A nanobody against the flagellar protein FliT

The starting design was a 116-residue nanobody modelled against FliT from Rhodocyclales, lying mainly along a helical face of the target. Every structure and binding effect described here was computed rather than measured.

Target sequence, possibly one domain of the protein: MLTPEICAAMYQCYASMLTAAQNNDLEALSAHEHTLAQLRMRAVEQHTPIELNRESIETMQAQIARMLEIDAQILEYVGPLLEETRKLLSGSVKDRAVRNAYRSAEF

Starting nanobody: QVQLQESGGGLVQAGGSLRLSCVASGRSIEDLIVVWFRQAPGKERKFVAAIFSGVTAYAESVKGRFTISRDNAKNTVHLQMNSLKPEDTAVYYCHSKDFWTGDDYWGKGTQVTVSS

Predicted starting complex, target first:
Amino acid sequence: MLTPEICAAMYQCYASMLTAAQNNDLEALSAHEHTLAQLRMRAVEQHTPIELNRESIETMQAQIARMLEIDAQILEYVGPLLEETRKLLSGSVKDRAVRNAYRSAEF
Amino acid sequence: QVQLQESGGGLVQAGGSLRLSCVASGRSIEDLIVVWFRQAPGKERKFVAAIFSGVTAYAESVKGRFTISRDNAKNTVHLQMNSLKPEDTAVYYCHSKDFWTGDDYWGKGTQVTVSS
């Protein structure tokens, strides 16, 4: 179950991932992707229903809307990053980190 | 395993309308972030619109003209495209990401051609 706390944490993680992608910081991107996976696990493990007031619902909706925009922007950045990495191809750890960040959606 | 099938593309005159559909199988559309991308010939793939759990987002170039919506009963996402312009000509791709697992999937695309 997605709580306001987990939603806010995921939003912060997406914002950090966007910054990492814009700076071509593959290690940071990989670390944030790992954090995001842990947050998803916490949300899946959250079984207790919670009552949400209108203000919390509106905040979560705004955060989700921004996460949708960030996700799309990361996908646009990952395309050029993957092409540039292929030109430098040597089996580097950073190449795997970029692939893992992108491939988290192929699981 | 999620599979995505786009439909509704075609040829339309400028100012006209089209409605694209993306039908998902293998997962409930309620668990998917669904994104429309488009790719014009020789250009990079670009974001158009996204939806998850009733929350929507749009590229600035399509705000006010395009509307993304979800039909849970048919496990389908629609993109209603109004006031079409020649610059909207592209192959439109449906992309989905499972919100809970992070898995993603791509459709094969549907061609939209807007003539002047």

Residues are numbered sequentially along each chain, not by an antibody scheme. The binder's Ile33 in CDR1 and Ala50 and Phe52 in CDR2 gathered around target Leu68, while its Val55 rested on target Gln61, Ile64 and Ala65. In the framework, Phe37 met target Leu75, and Phe47 met target Ala72 and made a backbone hydrogen bond to target Glu76. In CDR3, Lys97 formed a salt bridge with target Asp71, close to the like charge of target Arg40. The binder's Phe99 reached target Leu2, Met10 and Arg40, and its Trp100 lay on target Ala43. Each mutant was made from the working design, the best so far, and compared with it.

The first mutant, D103H, replaced a CDR3 aspartate that had no steady contact with the target. It was predicted to perform on a par with the working design and was not kept. The pose shifted, but the histidine found no lasting partner either, suggesting that the negative charge here contributed little.

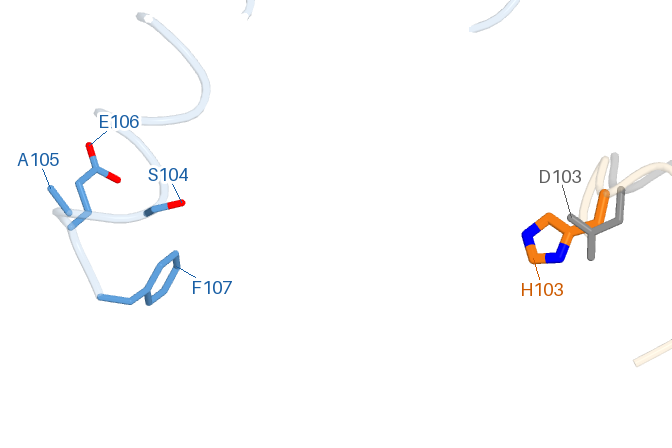
D103H is shown near target Ser104, Ala105, Glu106 and Phe107, with the old side chain gray, the new one orange and the target's residues blue. Each close-up shows one of several predicted models, with close polar atoms joined by dashes; only those that persist from model to model count as bonds in the text.

D103A cut the same unengaged aspartate back to a methyl group. It produced equivalent predicted binding, and the starting design stayed in place. Ala103 made no steady contact, although the pose shifted and the binder's His95 settled against target Leu75. That added contact brought no clear advantage.

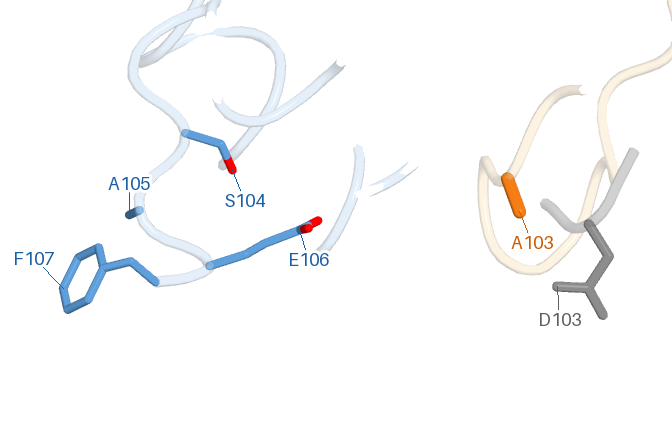
D103A is shown with target Ser104, Ala105, Glu106 and Phe107.

I51L exchanged a CDR2 isoleucine, which only grazed target Leu68, for its isomer. The model expected binding to fall steeply, and the mutant could not be placed reliably on the target. So faint a contact does not explain the loss. Possibly the β-branched isoleucine helped to position its neighbours, Ala50 and Phe52.

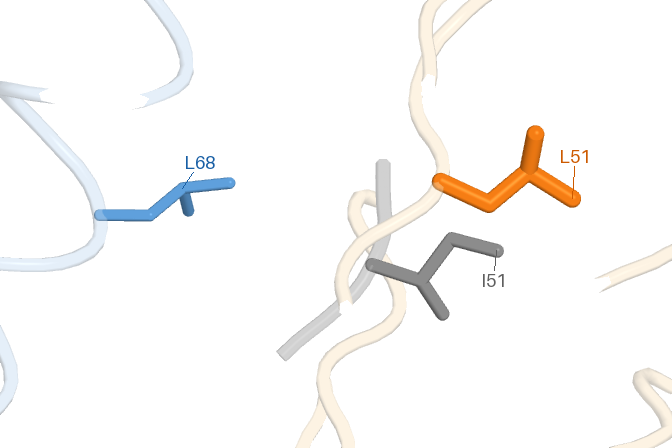
I51L is shown with target Leu68.

F52Q put a polar amide in place of the CDR2 ring that lay against target Leu68. Set against the working design, it was predicted to be far weaker, and its binding mode was uncertain. Glutamine offers much less nonpolar surface than phenylalanine and probably made a poor cover for the leucine.

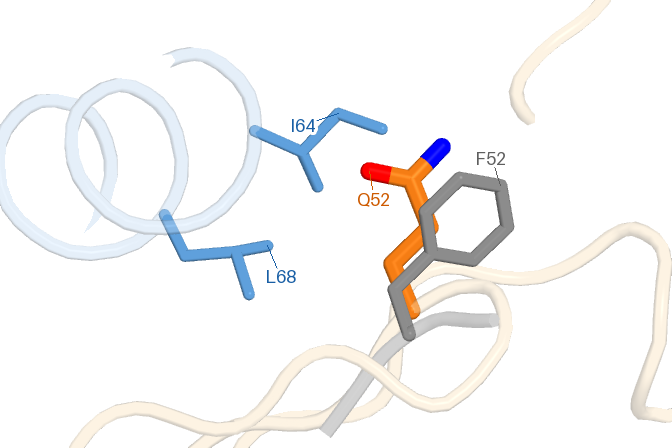
F52Q is shown with target Ile64 and Leu68.

F99I altered the CDR3 residue that contacted target Leu2 and Met10 and made a backbone hydrogen bond to target Arg40. This form performed far worse than the working design in the prediction and had no dependable pose. Isoleucine is also hydrophobic, so the site seemed to need something more, perhaps the reach or flat face of the ring.

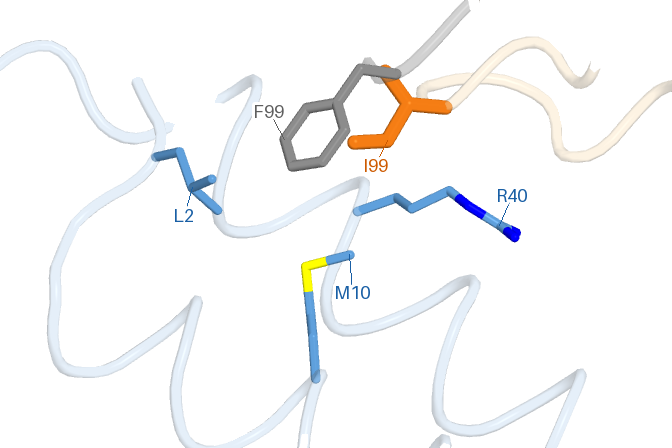
F99I is shown with target Leu2, Met10 and Arg40.

I33T changed the CDR1 residue that pressed on target Leu68. It produced much looser predicted binding, with no well-defined complex. Threonine keeps the β-branch but is shorter and carries a hydroxyl, which probably left a gap and a polar group in the hydrophobic cluster.

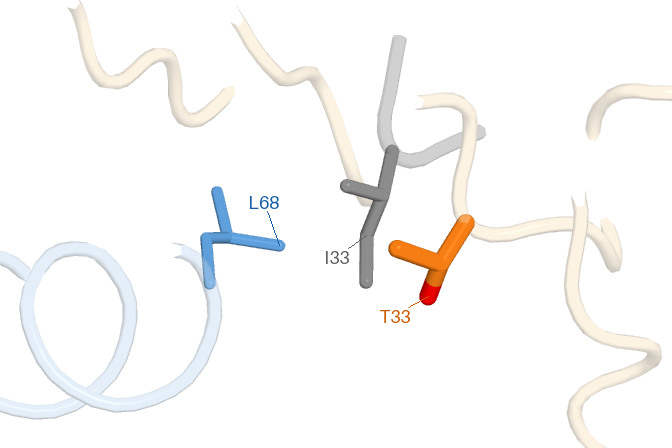
I33T is shown with target Leu68.

G102T added a side chain to a CDR3 glycine that brushed target Arg40. The model expected binding to fall, and it left the mutant's position in doubt. Glycine takes little room and permits backbone angles that other residues resist, so threonine may have crowded or strained the loop.

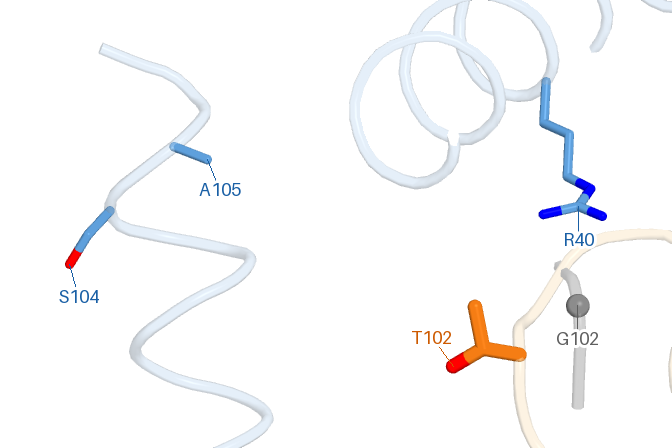
G102T is shown with target Arg40, Ser104 and Ala105.

D104Q replaced another CDR3 aspartate lacking a steady partner, this time with a longer, neutral amide. It came out stronger in the prediction and became the working design. Gln104 formed a hydrogen bond to the backbone of target Ala101 and lay against target Tyr102. The extra methylene probably supplied the reach, and an amide can donate a hydrogen bond where a charged carboxylate cannot.

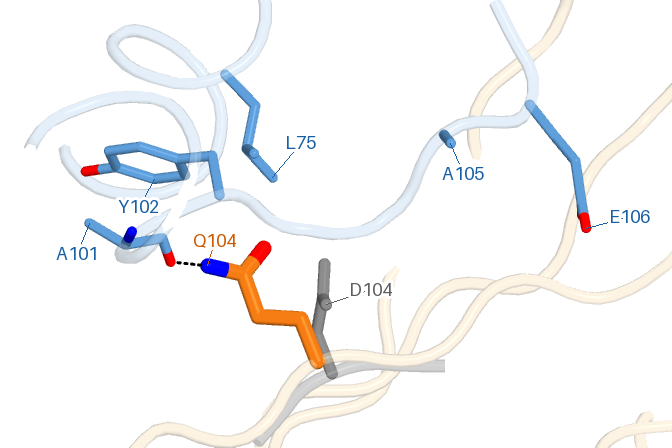
D104Q is shown with target Leu75, Ala101, Tyr102, Ala105 and Glu106.

D103A was then tried beside the new Gln104, where the binder's Asp103 still held nothing steadily. This form was predicted to perform on a par with the working design and was set aside. Alanine again made no lasting contact, so the position appeared tolerant in both backgrounds.

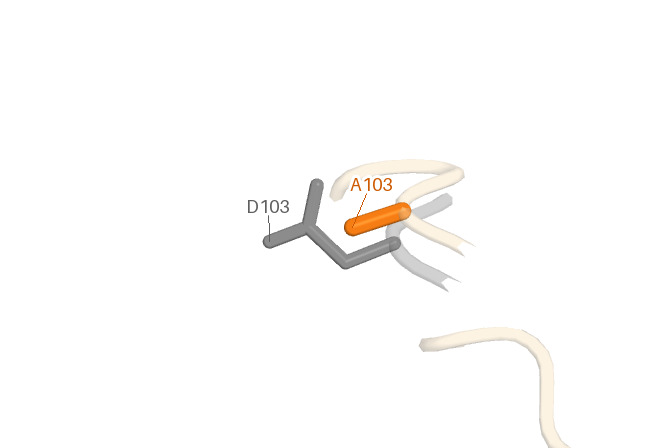
D103A is shown with no target residue close enough to be drawn.

E30D shortened a CDR1 glutamate that had no regular contact with the target. Predicted binding was equivalent, and the change was not adopted. The aspartate kept the charge and likewise stayed clear of the target, leaving little for the substitution to affect.

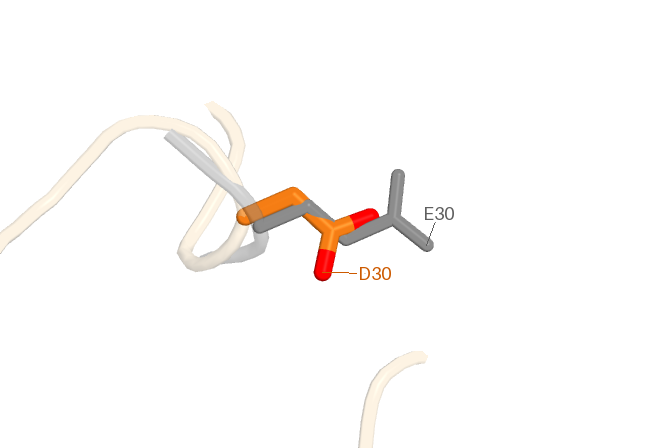
E30D is shown with no target residue near enough to appear.

A57S added a hydroxyl to a CDR2 alanine in light contact with target Ala65, Leu68 and Glu69. The model expected binding to hold, and alanine was retained. Ser57 did form a hydrogen bond to target Glu69. Such a bond replaces bonds that both partners would otherwise make with water, which may be why it brought no evident gain.

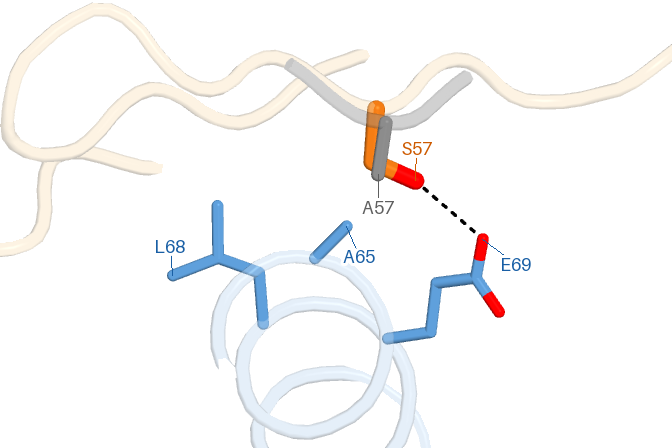
A57S is shown with target Ala65, Leu68 and Glu69.

F99L returned to the binder's ring that lay on target Leu2 and Met10, with its backbone bond to target Arg40. The mutant was predicted to be far weaker than the working design and could not be positioned with confidence. Two differently branched aliphatic residues had now fared alike, strengthening the inference that the size or aromatic shape of phenylalanine mattered.

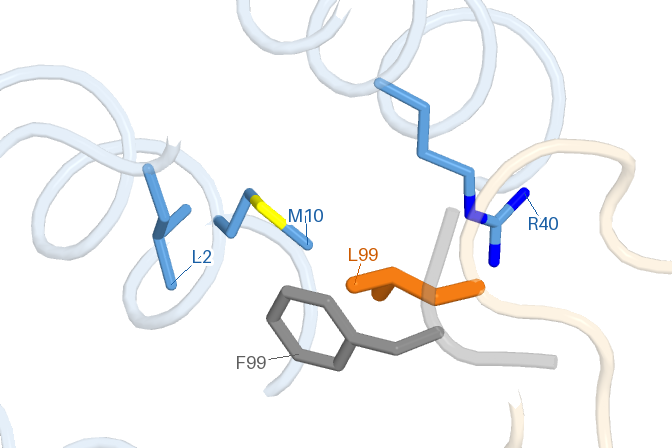
F99L is shown with target Leu2, Met10 and Arg40.

H95W enlarged a residue at the base of CDR3 that only skimmed target Leu75. This form performed better in the prediction and was carried forward together with D104Q. Trp95 lay against both Asp71 and Leu75 of the target, and the binder's Lys97 gained a hydrogen bond to target Tyr14. The broad indole probably filled space that histidine had left open, and it may also have helped to orient the lysine.

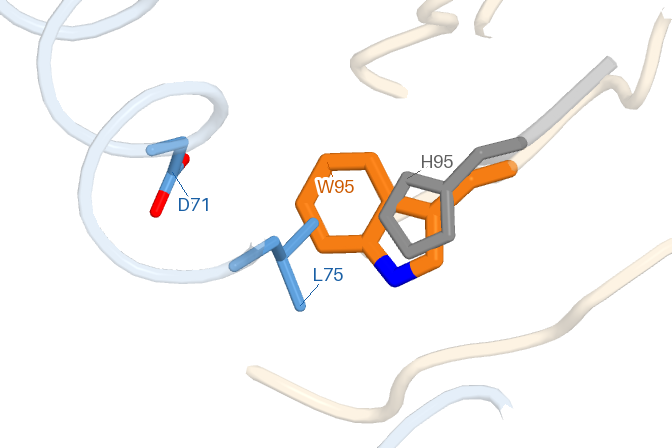
H95W is shown with target Asp71 and Leu75.

G102A placed a single methyl group on the binder's glycine at the margin of target Arg40. It produced looser predicted binding and was dropped. Ala102 touched the arginine just as faintly, so the contacts do not account for the decline. A backbone conformation that prefers glycine would fit both this mutant and the threonine.

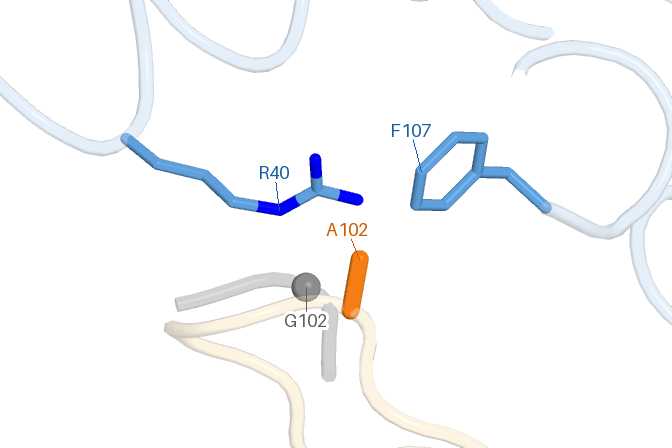
G102A is shown with target Arg40 and Phe107.

G102P put a proline at the same site, where the glycine lightly met target Arg40. The model expected binding to fall sharply and gave no trustworthy arrangement of the two chains. Proline restricts the backbone and removes its amide hydrogen, so the larger loss was consistent with a loop that relied on glycine's freedom.

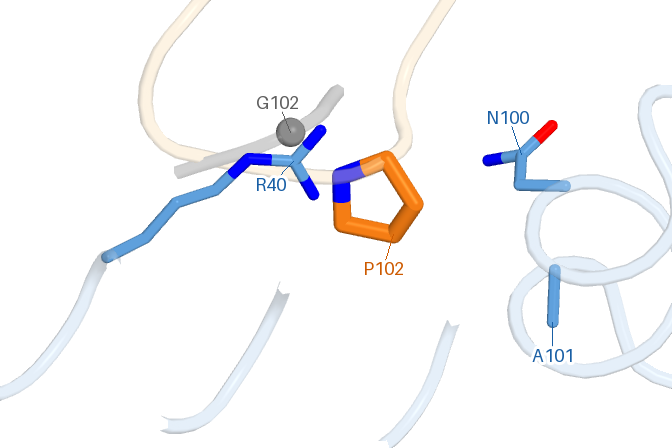
G102P is shown with target Arg40, Asn100 and Ala101.

F52D substituted a short acidic side chain for the binder's ring on target Leu68. Compared with the working design, it was far weaker in the prediction, with an unresolved pose. Like glutamine, aspartate gave up the nonpolar cover, and holding a charge against a leucine would probably add a further cost.

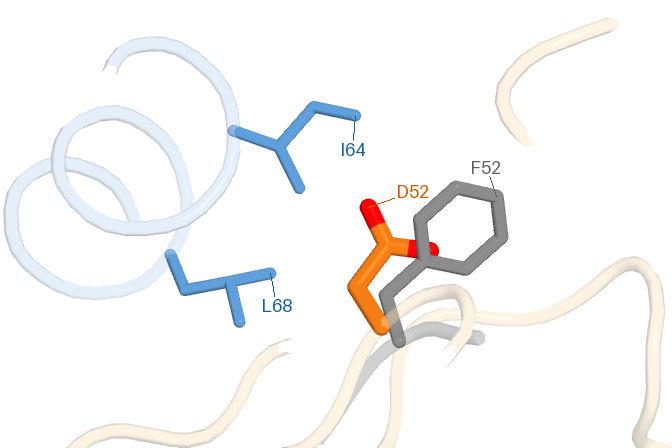
F52D, laid onto the earlier design's pose, is shown with target Ile64 and Leu68.

V35I lengthened by one carbon a CDR1 valine that just reached target Ala72. This form was predicted to outperform the working design and took its place. Ile35 sat against both Asp71 and Ala72 of the target. It probably closed a small gap while preserving the nonpolar, β-branched character of valine.

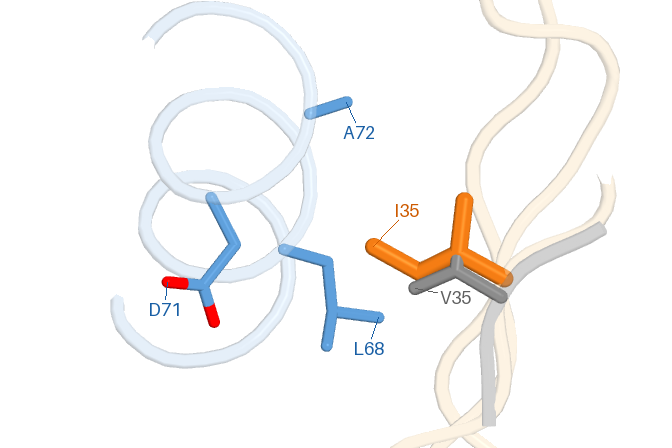
V35I is shown with target Leu68, Asp71 and Ala72.

W95H restored histidine, now alongside Ile35, in place of the tryptophan that covered target Asp71 and Leu75. It produced looser predicted binding, so tryptophan stayed. His95 contacted Leu75 but no longer Asp71. The binder's Lys97 came to lie against target Asp71 and lost its hydrogen bond to target Tyr14. That bond had come and gone with the tryptophan, supporting the idea that the large ring also organised the nearby lysine.

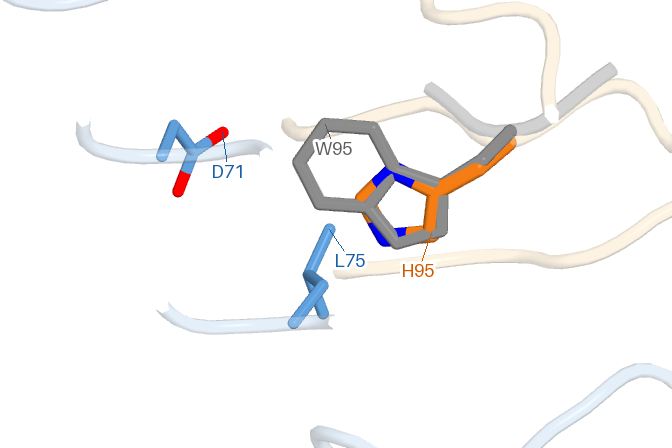
W95H is shown with target Asp71 and Leu75.

The best design overall was V35I/H95W/D104Q. It was predicted to bind far better than the starting nanobody, and its interface was modelled with confidence. Besides the contacts of the three new residues, its framework Arg45 and Trp106 rested on target Phe107, and Trp106 also formed a hydrogen bond with target Ser104.

Final nanobody: QVQLQESGGGLVQAGGSLRLSCVASGRSIEDLIVIWFRQAPGKERKFVAAIFSGVTAYAESVKGRFTISRDNAKNTVHLQMNSLKPEDTAVYYCWSKDFWTGDQYWGKGTQVTVSS

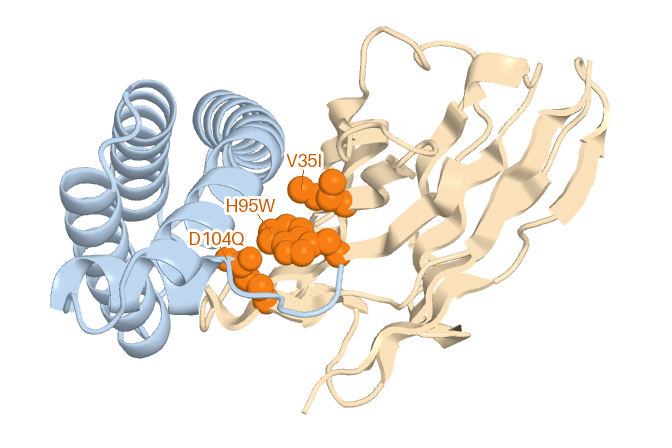
The whole final complex is shown with the target pale blue, the binder pale orange and the side chains that differ from the start as orange spheres.

The predictions favored a binder that covered the target's helical face from Ile64 to Leu75 with closely fitted nonpolar side chains. Around target Leu68, they favored Ile33 and Phe52 over the polar replacements tried. Over target Asp71, Ala72 and Leu75, they rewarded added bulk in the form of Ile35 and Trp95. At target Leu2 and Met10 they preferred the aromatic Phe99, for which neither leucine nor isoleucine could stand in. The binder's Phe37, Phe47, Ala50, Val55 and Trp100 extended the nonpolar surface, but they were never varied.

Among polar residues, the predictions favored Gln104, long enough to reach the backbone of target Ala101 and the neighbouring Tyr102. The binder's Lys97, also never varied, paired with target Asp71 and Tyr14. The changes tried at binder positions 30, 57 and 103 made little difference, even when they added a hydrogen bond. The changes to avoid, according to the predictions, were polar or charged groups against target Leu68, smaller side chains at binder positions 95 and 99, and substitution of the binder's Ile51 or Gly102, which hardly touched the target but probably supported the shape of its loops.